# Mutating a nanobody against a DUF1428 protein

The target is a DUF1428 domain-containing protein from Flavobacteriales.

Target sequence: MSSYIDAFLFPIAEEHLQEYQKVAEAVAAIWMEYGVQAYYEFVGDDLSLPGTKSFVEAAGLKENELVIFGWALFPSKDIREDANKKVPQDPRMSKLVGPLMQPESKVFDAGRMLFGGFKFLTGLTE

Starting nanobody, numbered sequentially along the chain: QVQLQESGGGLVEAGGSLRLSCLGSGLVSTLLVVGWFRQAPGKEREFVASIDRNTGDTNYADSVKGRFTISRDNAKNTVYLQMSSLKPEDTAVYYCAGFRWLRGIVWGQGTQVTVSS

Folding the sequences together gives this model.
Amino acid sequence: MSSYIDAFLFPIAEEHLQEYQKVAEAVAAIWMEYGVQAYYEFVGDDLSLPGTKSFVEAAGLKENELVIFGWALFPSKDIREDANKKVPQDPRMSKLVGPLMQPESKVFDAGRMLFGGFKFLTGLTE
Amino acid sequence: QVQLQESGGGLVEAGGSLRLSCLGSGLVSTLLVVGWFRQAPGKEREFVASIDRNTGDTNYADSVKGRFTISRDNAKNTVYLQMSSLKPEDTAVYYCAGFRWLRGIVWGQGTQVTVSS
Repeated sequence: MSSYIDAFLFPIAEEHLQEYQKVAEAVAAIWMEYGVQAYYEFVGDDLSLPGTKSFVEAAGLKENELVIFGWALFPSKDIREDANKKVPQDPRMSKLVGPLMQPESKVFDAGRMLFGGFKFLTGLTE
Repeated sequence: QVQLQESGGGLVEAGGSLRLSCLGSGLVSTLLVVGWFRQAPGKEREFVASIDRNTGDTNYADSVKGRFTISRDNAKNTVYLQMSSLKPEDTAVYYCAGFRWLRGIVWGQGTQVTVSS
């Protein structure tokens, strides 16, 4: 069985970062219960390397916004698929994320979110 | 993958009723909230109603509160919008939307509702 990740990238208004962080921490703990081995989210910092397409461009970043980049590491694609079916049905998820998913919420812009699954290619750990 | 398909639209006289259906297929268990939105010609898409698939909790736009009822049948992977006391200003294309945490929004293709005076 090979490791698998779901990765995501999206813009967030700087003023909503602390609110998002608290929700994301609680959400991450739930994912860990369903078989995620590691869960990480990072805030963009150095995103403009001349000669490349930047994460600023990829996220369609606006004034006063930051980029969030993160992933969930699963032991296998099968565990990833099982977790993806079960986690959304966990009652804690609806309570935690419901307010942020409201249509008028300023935290997320669905048109600028990137998400995808990636199969293991190579890696080293210490 | 999740796909959503609306049905039940049509022409109805003011004061009448229609029931819209949103049928989900594929990985519908990934949806946390299903909602209805509408878009009249020349206007932006606006929220109508939503329902939490797990708890059944509902939310309504003020303009439809008391006239529209959203409900779900998880066994049939279907969400309904019962519309009553329809007004000409309810004329729009109605879209079903499914919300997933950090996985964006899934949209249906829309169904036309036309309310004649």

Every structure and binding outcome here is a computed prediction, not a laboratory measurement.

## S29N

S29, in the binder's CDR1 loop, rests against target Q89. Does S29N undermine what the starting design already does well?

Result: No, predicted binding keeps pace. Asparagine still meets Q89, and binder F99 and W101 pick up target P103 and M101, respectively, to no clear benefit. The starting sequence remains the working design.

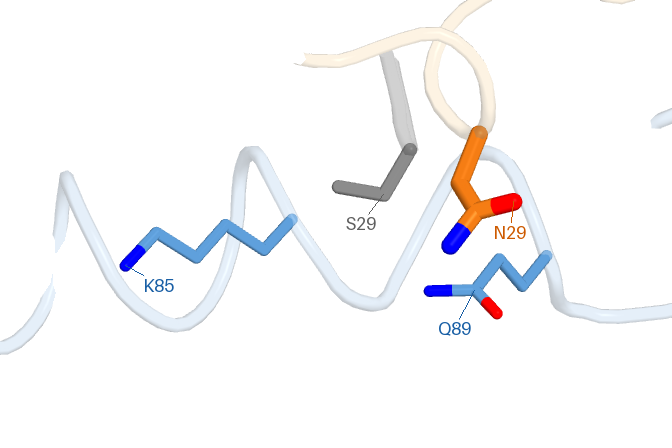
S29N beside target K85 and Q89, with the old side chain gray, the new one orange and target residues blue. Here and below, any dashes link polar atoms that lie close in one sampled model; only those that persist from model to model count as bonds in the text.

## T55K/L102I

Binder T55, in CDR2, grazes target K95, while L102, in CDR3, nestles among target F8, F10, F108 and M113. Does T55K/L102I sacrifice binding strength?

Result: Yes, predicted strength drops. The mutant cannot be placed reliably on the target, so its contacts offer no explanation, and either mutation could be responsible.

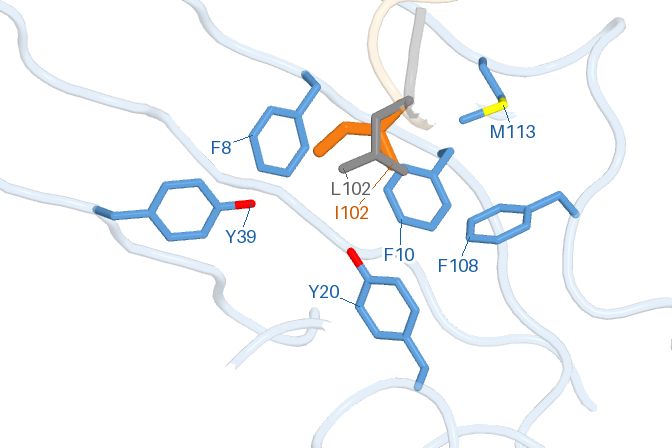
L102I with target F8, F10, Y20, Y39, F108 and M113.

## S29F

S29F replaces the small CDR1 serine next to target Q89 with an aromatic ring. For binding, is it one to keep or toss?

Result: Keep, as predicted binding improves. Phenylalanine lies against target K85 as well as Q89, probably covering the carbon-rich stems of both helix residues. S29F joins the working design.

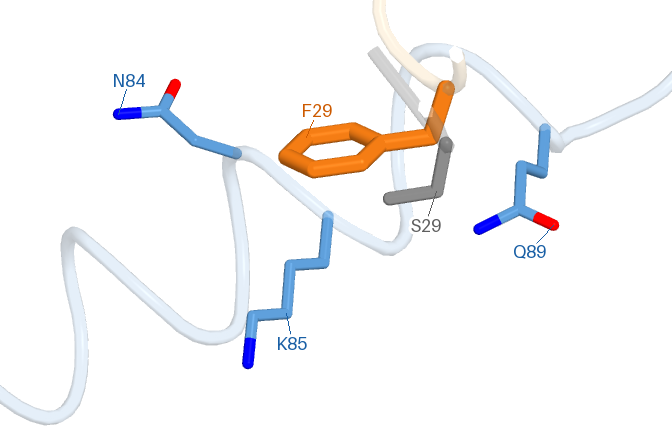
S29F with target N84, K85 and Q89.

## T55M

In the working design, CDR2's T55 has no consistent target contact. T55M makes it longer and more hydrophobic. Is this mutant better, worse or tied?

Result: Worse, by prediction. Methionine reaches target P91, but that added contact doesn't explain the decline. Threonine stays.

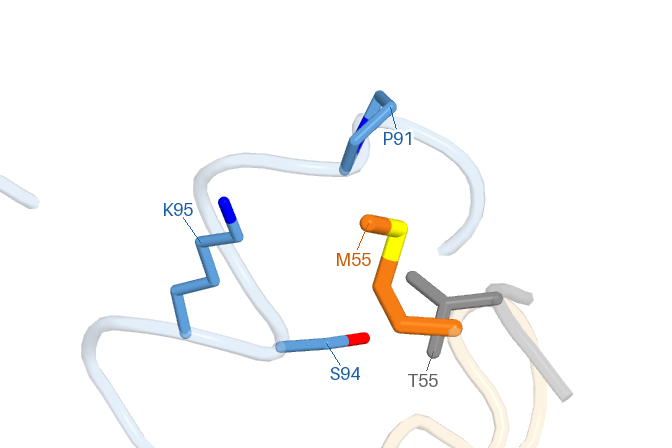
T55M with target P91, S94 and K95.

## T30F

Binder T30, in CDR1, only brushes target P88. Does the bulky ring of T30F give better affinity than the working design has?

Result: No, predicted affinity is poorer. No dependable binding arrangement emerges. The ring may not fit this part of the loop, though there are no contacts to confirm that.

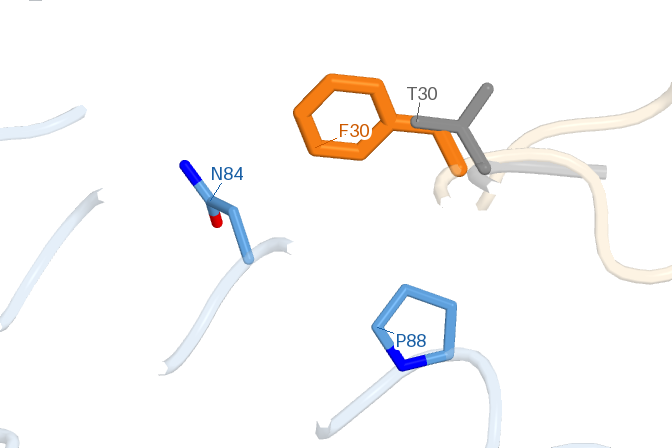
T30F with target N84 and P88.

## I105A

Binder I105, in CDR3, makes glancing contact with target A110. I105A trims its side chain to a methyl group. Is that an upgrade?

Result: Yes, a large predicted upgrade. Alanine touches A110 just as lightly, so the contacts don't account for the gain. Perhaps less bulk lets CDR3 settle more comfortably. The working design becomes S29F/I105A.

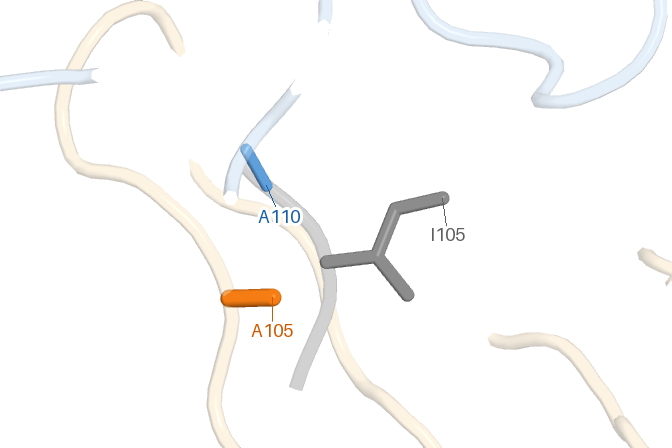
I105A with target A110.

## G104L

Binder G104, in CDR3, skims target A110 and M113. G104L adds a branched side chain where there is none. Does it undermine the working design?

Result: Yes, predicted binding is far worse. The mutant has no convincing position on the target. The loop may need glycine's small size or its unusual backbone freedom.

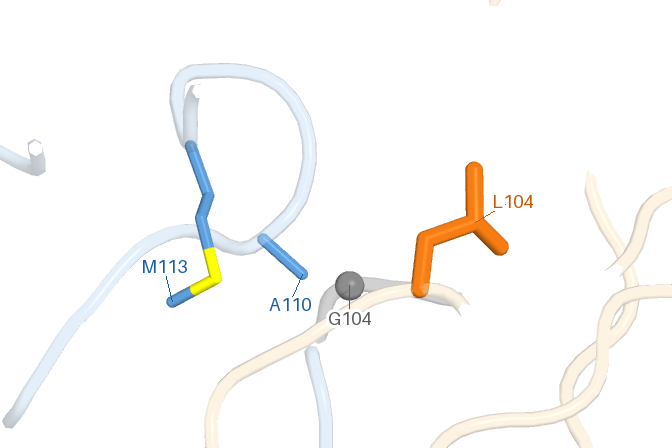
G104L with target A110 and M113.

## V33Y/R100L

Binder V33, in CDR1, sits against target M101 and Q102, and CDR3's R100 just reaches that same methionine. Does V33Y/R100L give up binding strength?

Result: Yes, a great deal of predicted strength is lost. The modelled complex is too uncertain to read. Tyrosine might crowd the interface, or losing arginine might unsettle CDR3, but the two effects can't be separated.

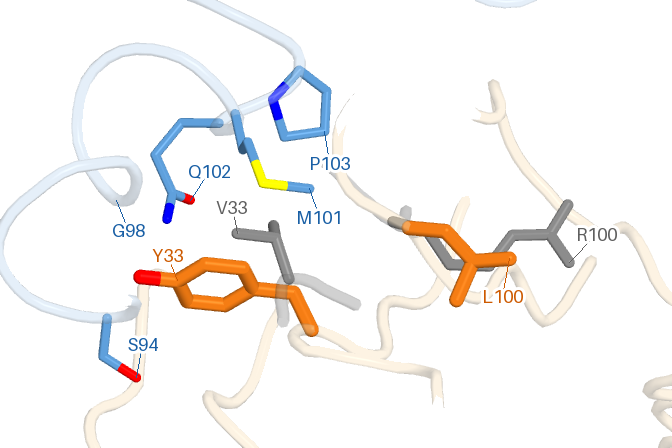
V33Y/R100L with target S94, G98, M101, Q102 and P103.

## R100Y/G104Y

R100Y/G104Y puts two tyrosines into CDR3, where R100 lightly touches target M101 and G104 grazes target A110 and M113. Keep or toss?

Result: Toss, since predicted binding worsens. The nanobody docks differently, with its Y100 against target M113. Its Y104 contacts target P88 and M93 and hydrogen-bonds to the P88 backbone. These contacts belong to a different, apparently less favorable arrangement, so they don't simply add to the old ones.

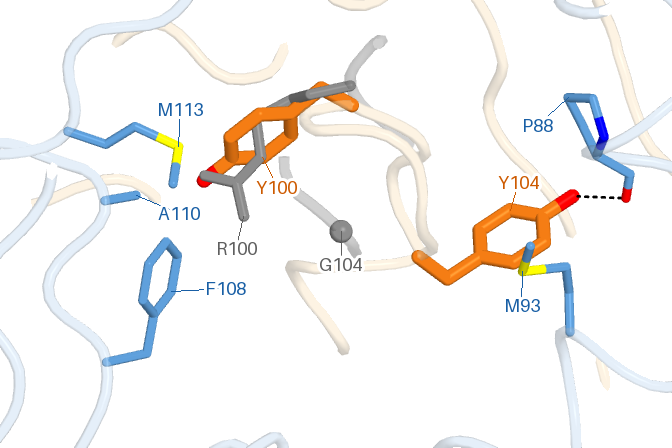
R100Y/G104Y with target P88, M93, F108, A110 and M113, the old binder laid onto the new pose.

## V33T/A105V

V33T makes the CDR1 residue against target M101 and Q102 more polar, and A105V enlarges the CDR3 residue brushing target A110. Does V33T/A105V come out better, worse or tied?

Result: Worse in predicted binding. T33 has no steady target contact, while V105 presses on A110. Binder S50 loses its hydrogen bond to target Q102 and its contact with P103. Binder N54 gains target Q89 and a hydrogen bond to the P88 backbone, and binder L102 gains target M113. Lost packing at 33 or renewed bulk at 105 could each be the cause.

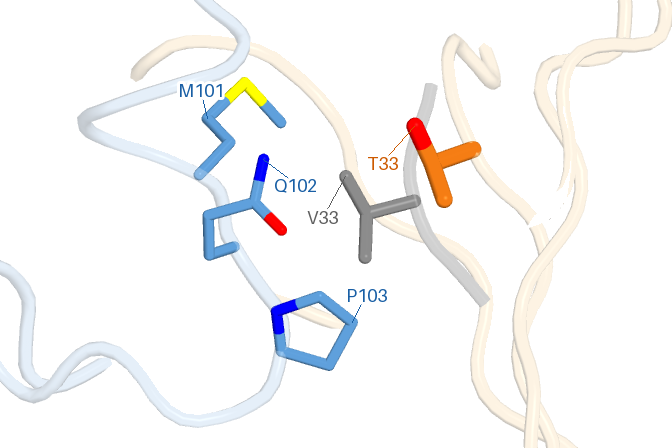
V33T with target M101, Q102 and P103.

## V33H

V33H changes only the CDR1 valine lying against target M101 and Q102, substituting a polar ring. Does it beat the working design's affinity?

Result: No, predicted affinity is far poorer. Histidine merely skims target G98 and M101. Binder N54 gains a hydrogen bond to the target's P88 backbone and binder L102 gains target M113, but these apparently can't replace valine's compact, hydrophobic fit.

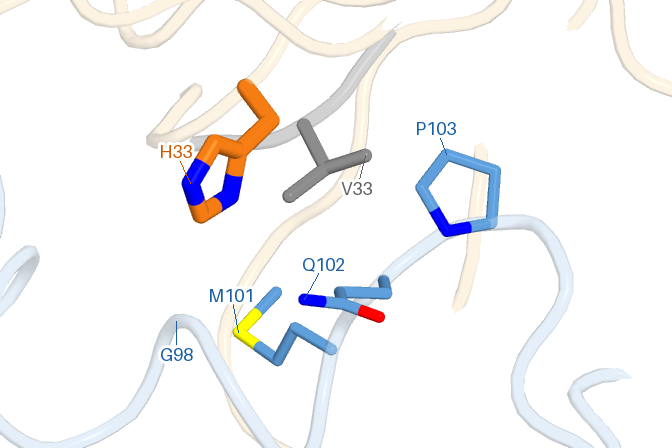
V33H with target G98, M101, Q102 and P103.

## F99I

Binder F99, in CDR3, contacts target P103 and A110. F99I keeps it hydrophobic but removes the ring. Is this an upgrade?

Result: No, a steep predicted downgrade. Isoleucine holds target P103 and meets M101 but loses A110. The longer, flat phenylalanine probably spans the gap between the target's helix and loop better.

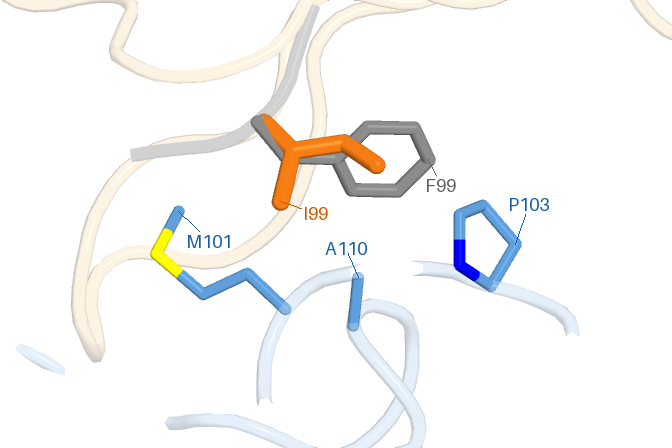
F99I with target M101, P103 and A110.

## R100F

R100F trades the charged CDR3 arginine, in faint contact with target M101, for a hydrophobic ring. Does it undercut what the working design does well?

Result: Yes, predicted binding weakens. F100 lodges against target W31, V87, P88 and M93, and binder N54 gains a hydrogen bond to the P88 backbone. However, binder W101 loses M93, suggesting that the neighboring rings compete for the same surface.

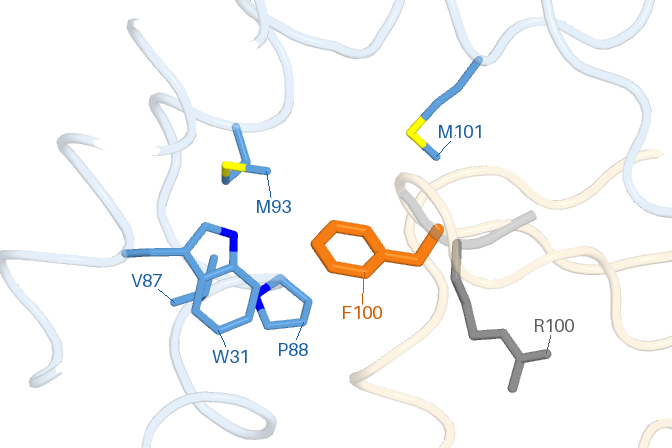
R100F with target W31, V87, P88, M93 and M101.

## N54Q/L102Q

Binder N54, in CDR2, touches and hydrogen-bonds to target S94. Binder L102, in CDR3, sits among target F8, F10, Y20 and F108. Does N54Q/L102Q sacrifice binding strength?

Result: No, predicted strength improves. Q54 still touches S94 but loses the hydrogen bond. Binder Q102 stays against target F8 and F10 and hydrogen-bonds to target Y20, Y39 and E41. Its amide plausibly satisfies polar groups in this aromatic pocket that leucine cannot, though neither mutation is tested alone. Both join the working design.

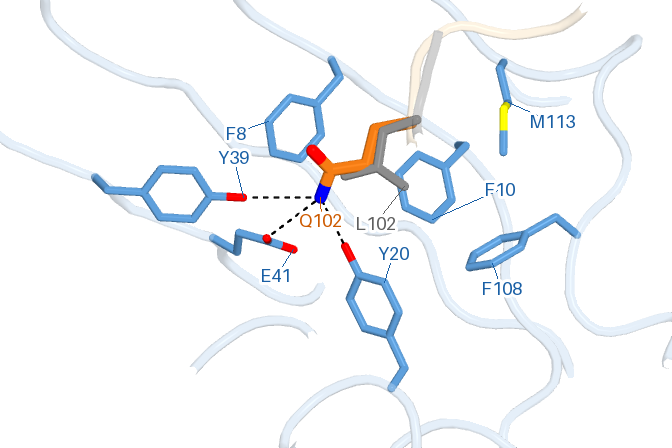
L102Q with target F8, F10, Y20, Y39, E41, F108 and M113.

## T30S

Binder T30, in CDR1, now grazes target N84 and P88. T30S removes its methyl group and retains the hydroxyl. Keep or toss?

Result: Either, as predicted binding is about the same. Serine brushes only P88, suggesting the methyl contributes little. The working design retains threonine.

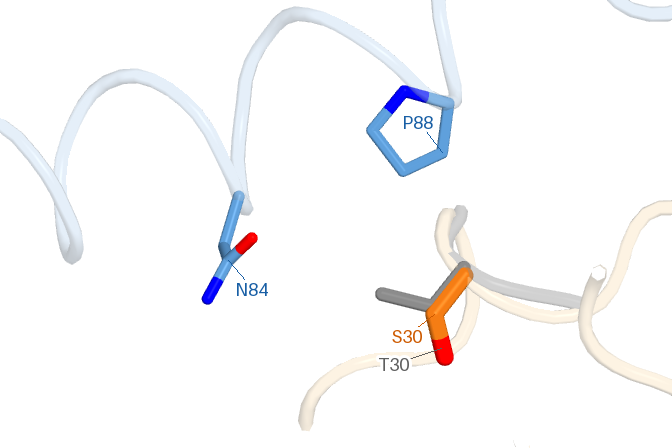
T30S with target N84 and P88.

## The final design: S29F/N54Q/L102Q/I105A

The best design carries these four mutations. It is predicted to bind far better than the starting nanobody, and its interface is modelled with confidence.

Final sequence: QVQLQESGGGLVEAGGSLRLSCLGSGLVFTLLVVGWFRQAPGKEREFVASIDRQTGDTNYADSVKGRFTISRDNAKNTVYLQMSSLKPEDTAVYYCAGFRWQRGAVWGQGTQVTVSS

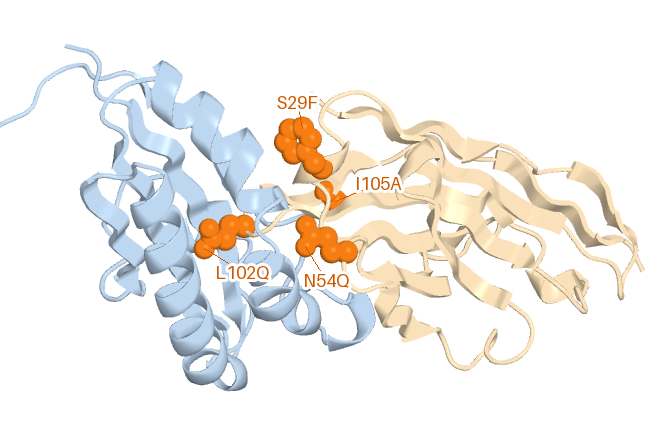
The final complex, with the target pale blue, the binder pale orange and side chains that differ from the start as orange spheres.

## What this target wants from a binder

The predictions favor a CDR3 that combines hydrophobic packing with well-placed polar groups. Binder W101 fills a hydrophobic pocket of target Y20, V23, V27, M93, V97, L100, M101 and F108. Binder R103 forms a salt bridge with target D6, hydrogen-bonds to N84 and lies against W31 and F115. Neither is mutated, so their importance is inferred from contacts. Nearby, the predictions favor a ring at binder position 99, glycine at 104 and a small alanine at 105. Glutamine at 102, favored together with Q54, matches target Y20, Y39 and E41.

In CDR1, the favored residues are an aromatic F29 against target K85 and Q89 and a compact, hydrophobic V33 against target M101 and Q102. Binder L32 adds packing on target P88 and M101, and framework F37 and F47 cover target P103. CDR2 supplies hydrogen bonds, from D52 to target S94 and from S50 and N59 to target Q102.

The predictions disfavor phenylalanine at binder positions 30 and 100, histidine at 33, methionine at 55, isoleucine at 99 and bulk at 104 or 105. Every mutant that replaces V33 or R100 fares worse, though several carry a second mutation. Extra contacts alone are a poor guide: predicted binding can fall as contacts are added, and rise sharply when a side chain is trimmed.